The target was a SUKH-4 family immunity protein from Actinomycetes.

Target sequence: MESDDAIERALTPLRPITYAKIPVEGRWRKPPFPDHLLDGRTVAVVCEDSGISLLGVDRDGGEVLIVGADEGPRPVNRSAALLVACAEVFRKARREAKRAEDDDEELEAIAARTLAAFAEIDPHAVRDENQVWSVAAEELGYGL

Starting nanobody, numbered sequentially along the chain: EVQLVESGGGLVQAGGSLRLSCVASGIGSNLKYMAWYRQPPGNERDWVATIILGITIYADSVKGRFTVSRDNAKNTLYLQMNSLEPEDTATYYCWDLNKDIWGQGTLVTVSS

Backbone model:
Amino acid sequence: MESDDAIERALTPLRPITYAKIPVEGRWRKPPFPDHLLDGRTVAVVCEDSGISLLGVDRDGGEVLIVGADEGPRPVNRSAALLVACAEVFRKARREAKRAEDDDEELEAIAARTLAAFAEIDPHAVRDENQVWSVAAEELGYGL
Amino acid sequence: EVQLVESGGGLVQAGGSLRLSCVASGIGSNLKYMAWYRQPPGNERDWVATIILGITIYADSVKGRFTVSRDNAKNTLYLQMNSLEPEDTATYYCWDLNKDIWGQGTLVTVSS
Repeated sequence: MESDDAIERALTPLRPITYAKIPVEGRWRKPPFPDHLLDGRTVAVVCEDSGISLLGVDRDGGEVLIVGADEGPRPVNRSAALLVACAEVFRKARREAKRAEDDDEELEAIAARTLAAFAEIDPHAVRDENQVWSVAAEELGYGL
Repeated sequence: EVQLVESGGGLVQAGGSLRLSCVASGIGSNLKYMAWYRQPPGNERDWVATIILGITIYADSVKGRFTVSRDNAKNTLYLQMNSLEPEDTATYYCWDLNKDIWGQGTLVTVSS
């Protein structure tokens, strides 16, 4: 069972968490994390865009999920630790992309390497082109 | 039952170096999801560094001076501390993020 302390200590390397570190909308919460019941799962809410979406950690097994207003849960990472590892890869990739400026070929190469790194860290995170990390990697190719 | 034991602390002059060790033992022990924390005298524990599947992350205050490494054959996590400053004085703990288990700590004192 994922406690508030375990979740917070996993997230600590990224605090304060911004869109640049983990590209999800909303307000990042600190403990205590409220519980949200979702398809029979108890999920600790770590980030919430009120009325629109939430990011949470399943208290049973630690899966990181994102949920929209009228959607079922979609996976982000298999754990908070893996979310943090992906965020660190993304931080480094963003610095590379900034140095590449308008070099489209280099931006595409950065995006491809980043997606591959995400897949190596946590294949669960990038199975679908619409997942958070899949979109984040793609956007590096646009210079975003 | 997993146990973590830190060692290598001591007294060192500012500008000096120390290497801390964290030996993991017990059934199911591994070094995949580990962190170093420190607790300065009279203060809360502060995050120092994290290693997750080979990805290392450092607190800004230690970046460039401290390095985390692993010896999987010895089931040991290391913290190499260079260019030590008096502000680095603390009890240093290793922590298994996945099992939520802490070591007992090792004291580092950096004299000016």

None of these binders was made or assayed, and all structures and effects on binding are predictions.

The first candidate, Y33F+T56L, was predicted to be strongly deleterious. In the starting nanobody, Y33 of CDR1 rested against target A81, while T56 of CDR2 grazed target E88. Each mutation removed a hydroxyl group, but the variant could not be placed reliably on the target, and neither could be blamed alone.

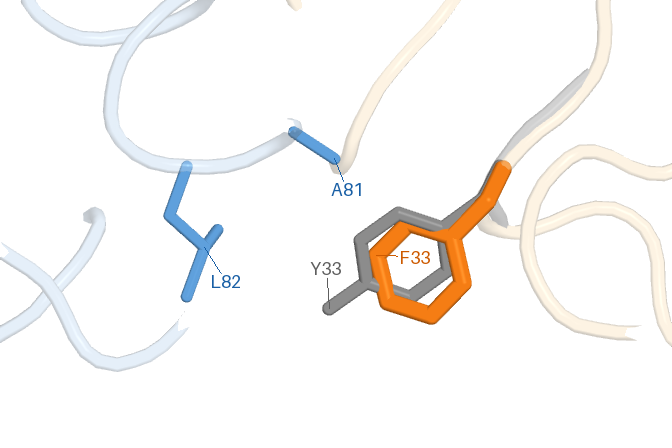
Y33F overlaid on the earlier pose, with the old side chain in gray, the new one in orange and target A81 and L82 in blue. Here and below, any dashes link polar atoms that lie close in one sampled model; a bond that most other predictions lack is treated as absent in the text.

Computed binding went down sharply with T56P+D100E. Binder T56 and the CDR3 residue D100 had only brushed target E88 and R9, respectively, and the variant had no well-defined binding mode. Proline may have distorted the CDR2 backbone, or the longer glutamate may have fitted poorly beside R9.

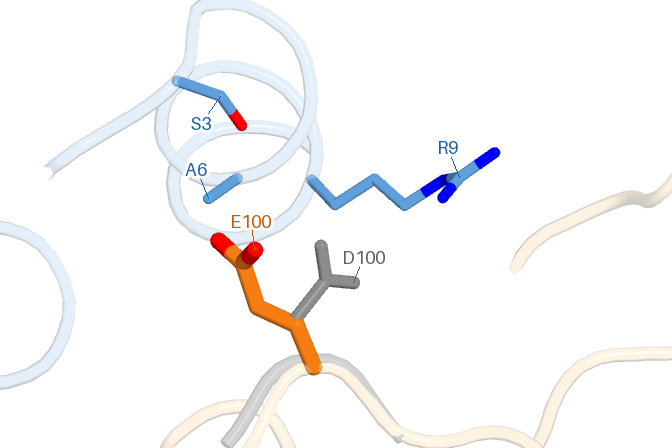
D100E overlaid on the earlier pose, near target S3, A6 and R9.

I52W+W95E was predicted to impair binding severely. I52 of CDR2 had nestled against target A81, V84 and A85, and W95 of CDR3 had lain against target R9. No dependable complex emerged. Tryptophan was plausibly too bulky for that hydrophobic patch, while glutamate, although opposite in charge to arginine, gave up a broad aromatic surface.

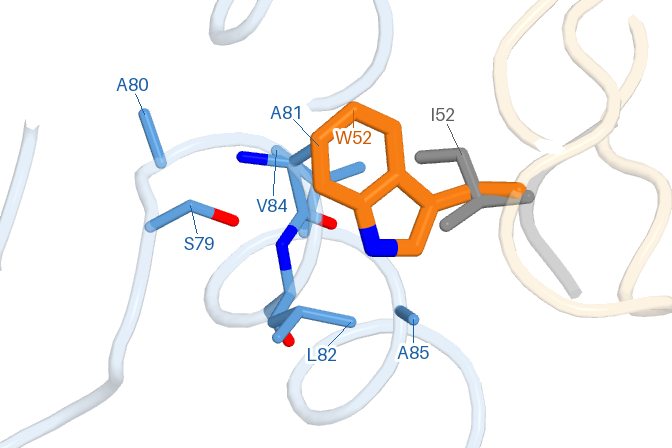
I52W superimposed on the earlier pose, among target residues including A81, V84 and A85.

For I52F+L53R, the predicted effect was strongly deleterious. These CDR2 mutations put a rigid ring where I52 had met target A81, V84 and A85, and a charge where L53 had skimmed target L82 and I121. Either could have disturbed this nonpolar surface, but the variant's placement was too uncertain to tell.

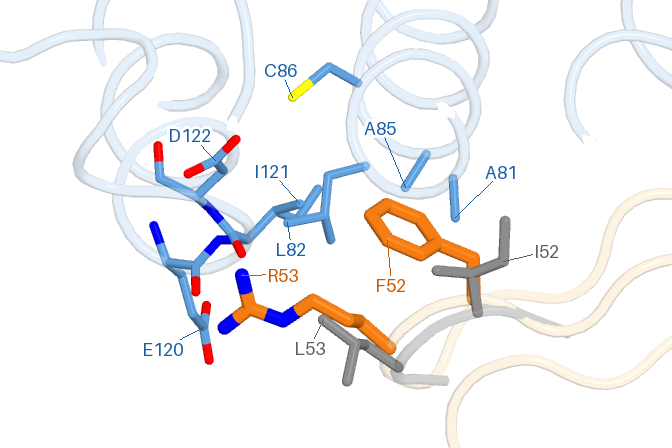
I52F+L53R laid onto the earlier pose, with target residues including A81, L82, A85 and I121.

I57V+D100L brought a large fall in computed binding. I57 of CDR2 had spanned target P13 and E88, which the shorter valine might not manage, and leucine removed the binder's negative charge near target R9. No clear binding mode remained, and the starting nanobody stayed the incumbent.

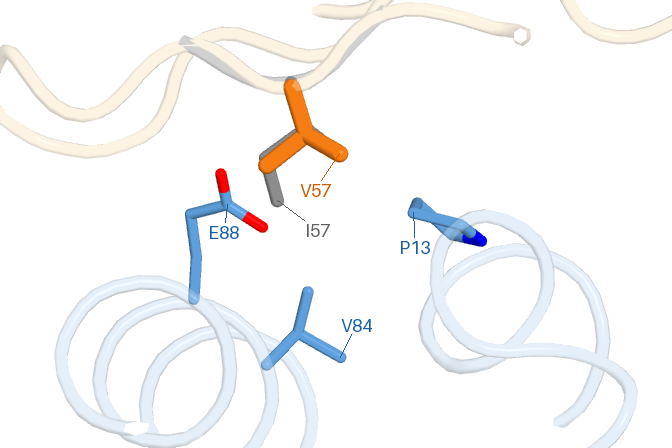
I57V overlaid on the earlier pose, beside target P13, V84 and E88.

K32D+Y33F, both in CDR1, was predicted to be beneficial and became the incumbent. Whereas Y33 had contacted target A81, F33 reached both A81 and L82, suggesting that a ring without a hydroxyl suited these nonpolar residues. Binder position 32 made no lasting contact before or after, although its charge reversal could have mattered. Y33F had also been in the first candidate, so its presence alone did not ensure a gain.

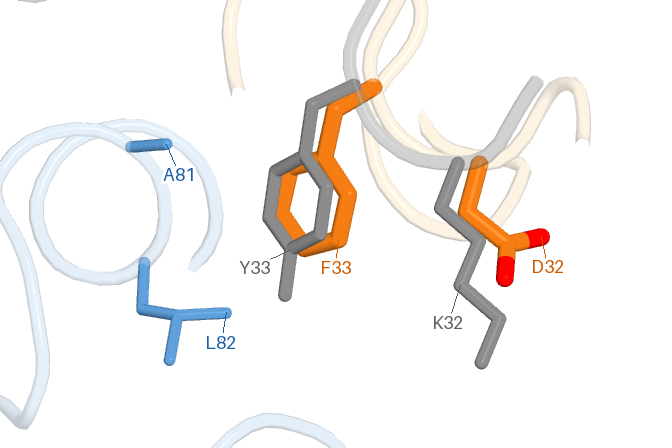
K32D+Y33F, shown with target A81 and L82.

L53M+W95F was predicted to be neutral, and the incumbent was kept. Binder L53 had leaned on target I121, whereas the more flexible methionine made only glancing contacts with L82, E120 and I121. F95 still lay against target R9, now joined by binder L97, so a smaller aromatic ring seemed tolerable in this combination.

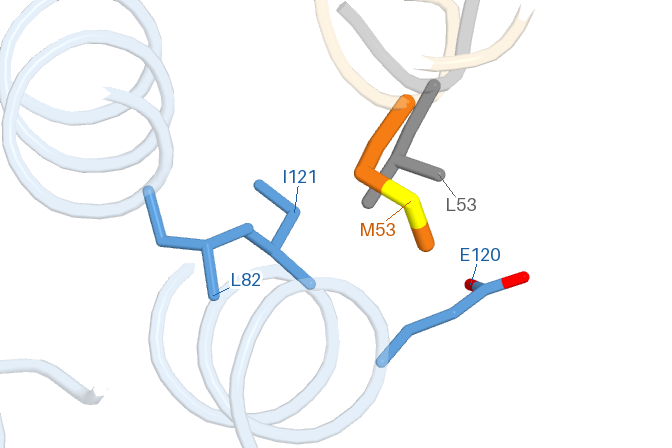
L53M with target L82, E120 and I121.

With the CDR3 pair L97A+N98L, computed binding went down. Alanine lost the faint contact between L97 and target A81, and binder position 98 had no persistent partner in either form. These small differences did not readily explain the decline.

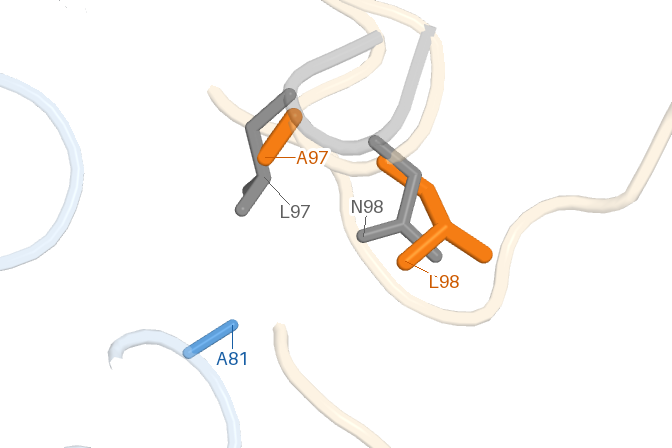
L97A+N98L, shown with target A81.

I57N+L97T was predicted to be highly deleterious. Both mutations exchanged hydrophobic side chains for polar ones, and the complex became ill-defined. Binder I57 had pressed against target P13 and E88 while L97 only grazed A81, making position 57 the likelier cause, though it was not isolated.

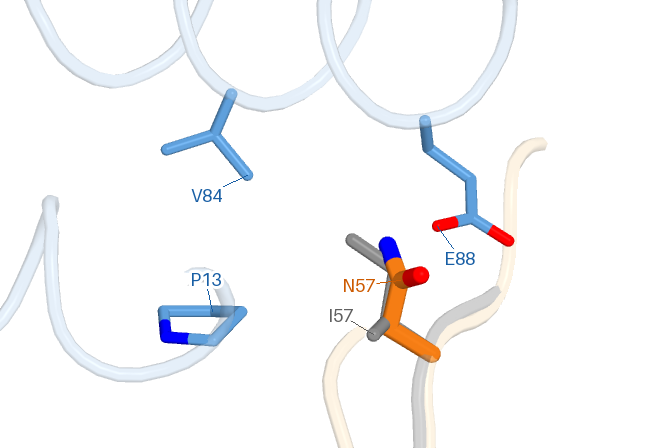
I57N superimposed on the earlier pose, with target P13, V84 and E88.

Computed binding went up with I55V+L97I, and both mutations entered the incumbent. In CDR2, the smaller V55 kept the contacts with target A85 and E88 but gave up that with I121. Binder I97 brushed target A81 just as leucine had. A subtly easier fit was possible, but the contacts did not account for the gain.

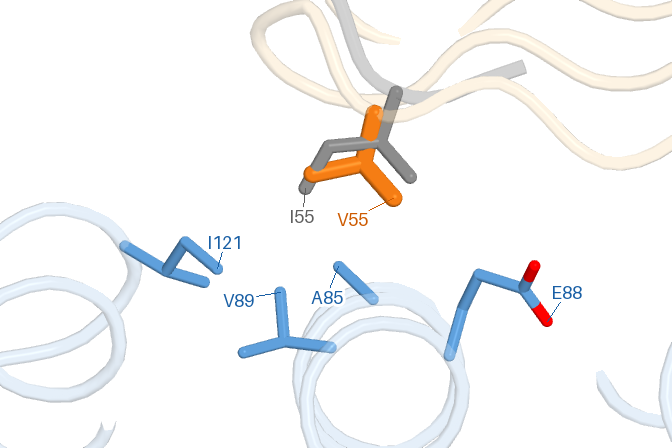
I55V with target A85, E88, V89 and I121.

F33L+I52V was predicted to impair binding greatly. Binder F33 had covered target A81 and L82, and I52 had covered A81, V84 and A85. The variant found no reliable position. Both replacements were hydrophobic but smaller, which suggested that this patch required sufficient volume and a matching shape as well as nonpolar character.

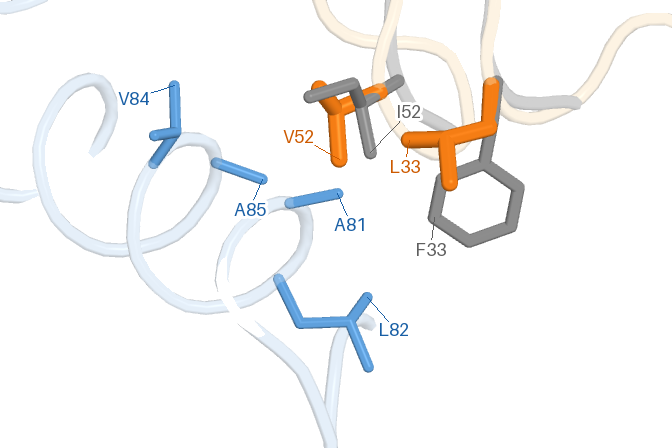
F33L+I52V laid onto the earlier pose, with target A81, L82, V84 and A85.

The candidate F33M+T50S sent computed binding steeply down. Methionine substituted a flexible chain for the ring against target A81 and L82, while serine removed a methyl group from T50, a CDR2 residue that had touched target P13. Packing may have loosened at either site, although no trustworthy complex was available to show it.

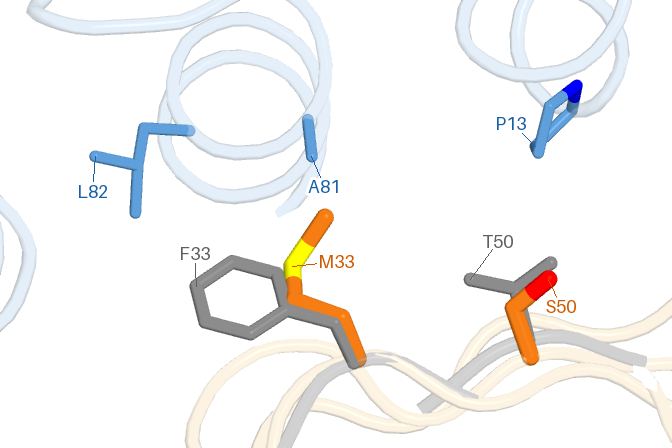
F33M+T50S overlaid on the earlier pose, with target P13, A81 and L82.

V55Y+D100I was predicted to be strongly deleterious. In the incumbent, V55 sat against target A85 and E88, and D100 by now formed a salt bridge with target R9. The variant's orientation was unresolved. Tyrosine may have crowded a site that had accommodated isoleucine and valine, and the uncharged I100 could not have sustained the salt bridge.

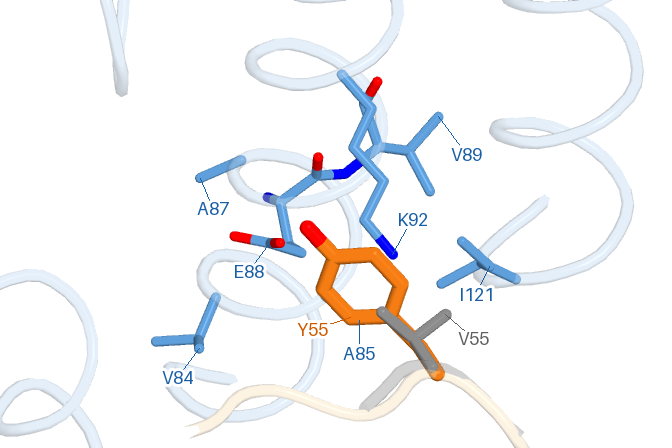
V55Y superimposed on the earlier pose, among target residues including A85, E88, V89 and I121.

G54D+T56L, both in CDR2, was predicted to improve binding and replaced the incumbent. Binder position 54 made no stable contact either way, and L56 kept threonine's light touch on target E88 while losing that on K92. Elsewhere, binder framework residue Y37 gained a hydrogen bond to the backbone of target R9 and packed against that residue, so the benefit may have been indirect. F33 and L56, unfavorable together in the first candidate, now coexisted, implying that their effect depended on the surrounding sequence.

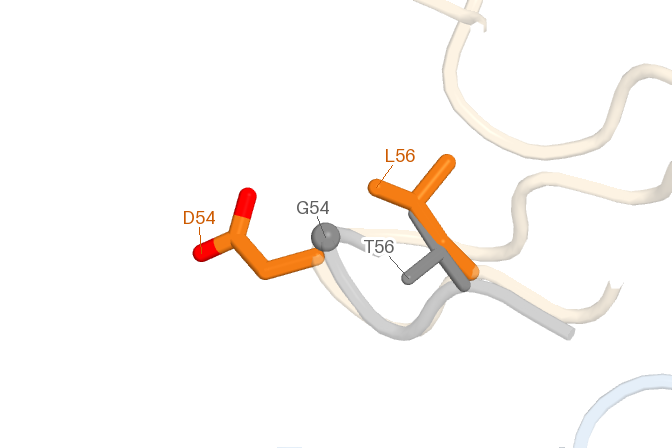
G54D+T56L, with no target residue near enough to be drawn.

F33V+I57P lowered computed binding drastically and was discarded. The nanobody shifted on the target: V33 met I121 instead of A81 and L82, and P57 retained E88 but lost P13. Binder W47, T50 and I52 lost their contacts with target T12, P13 and A81, respectively. I52 gained target E88 and I121, while binder D32 came close to the like charge of target E120. Losing the ring, constraining the backbone with proline, or both may have dislodged the interface.

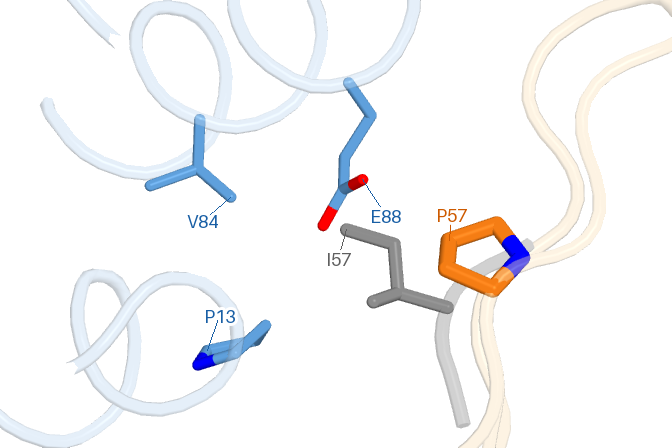
I57P with target P13, V84 and E88.

The best design overall therefore carried K32D+Y33F+G54D+I55V+T56L+L97I. Its interface was modelled with confidence, and its predicted binding was far better than that of the starting nanobody.

Final sequence: EVQLVESGGGLVQAGGSLRLSCVASGIGSNLDFMAWYRQPPGNERDWVATIILDVLIYADSVKGRFTVSRDNAKNTLYLQMNSLEPEDTATYYCWDINKDIWGQGTLVTVSS

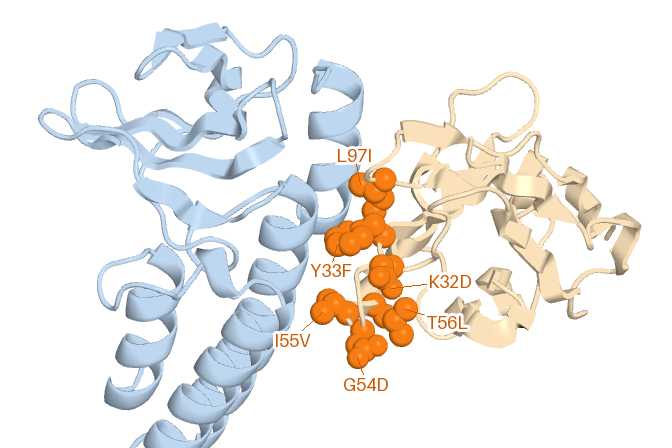
The whole final complex, with the target in pale blue, the binder in pale orange and side chains that differ from the start as orange spheres.

Taken together, the predictions favored closely fitted, largely nonpolar side chains against the target's helices. These were an aromatic F33 over target A81 and L82, a branched I52 against A81, V84 and A85, L53 on I121, and a compact V55 beside A85 and E88. Binder W47, T50 and I57 gathered around target P13, with W47 also reaching T12 and I57 reaching E88. Around target R9, the favored arrangement combined the binder's aromatic Y37, W95 and W102 with a hydrogen bond from Y37 to the target backbone and a salt bridge from D100.

The predictions disfavored candidates that removed the ring at binder position 33, resized I52, put a bulky aromatic at 55, or replaced I57 or D100, even conservatively. The same held for those with proline in CDR2, serine at 50, arginine at 53 or glutamate at 95. Because every candidate carried two mutations, these preferences were inferred from pairs and may depend on the rest of the sequence.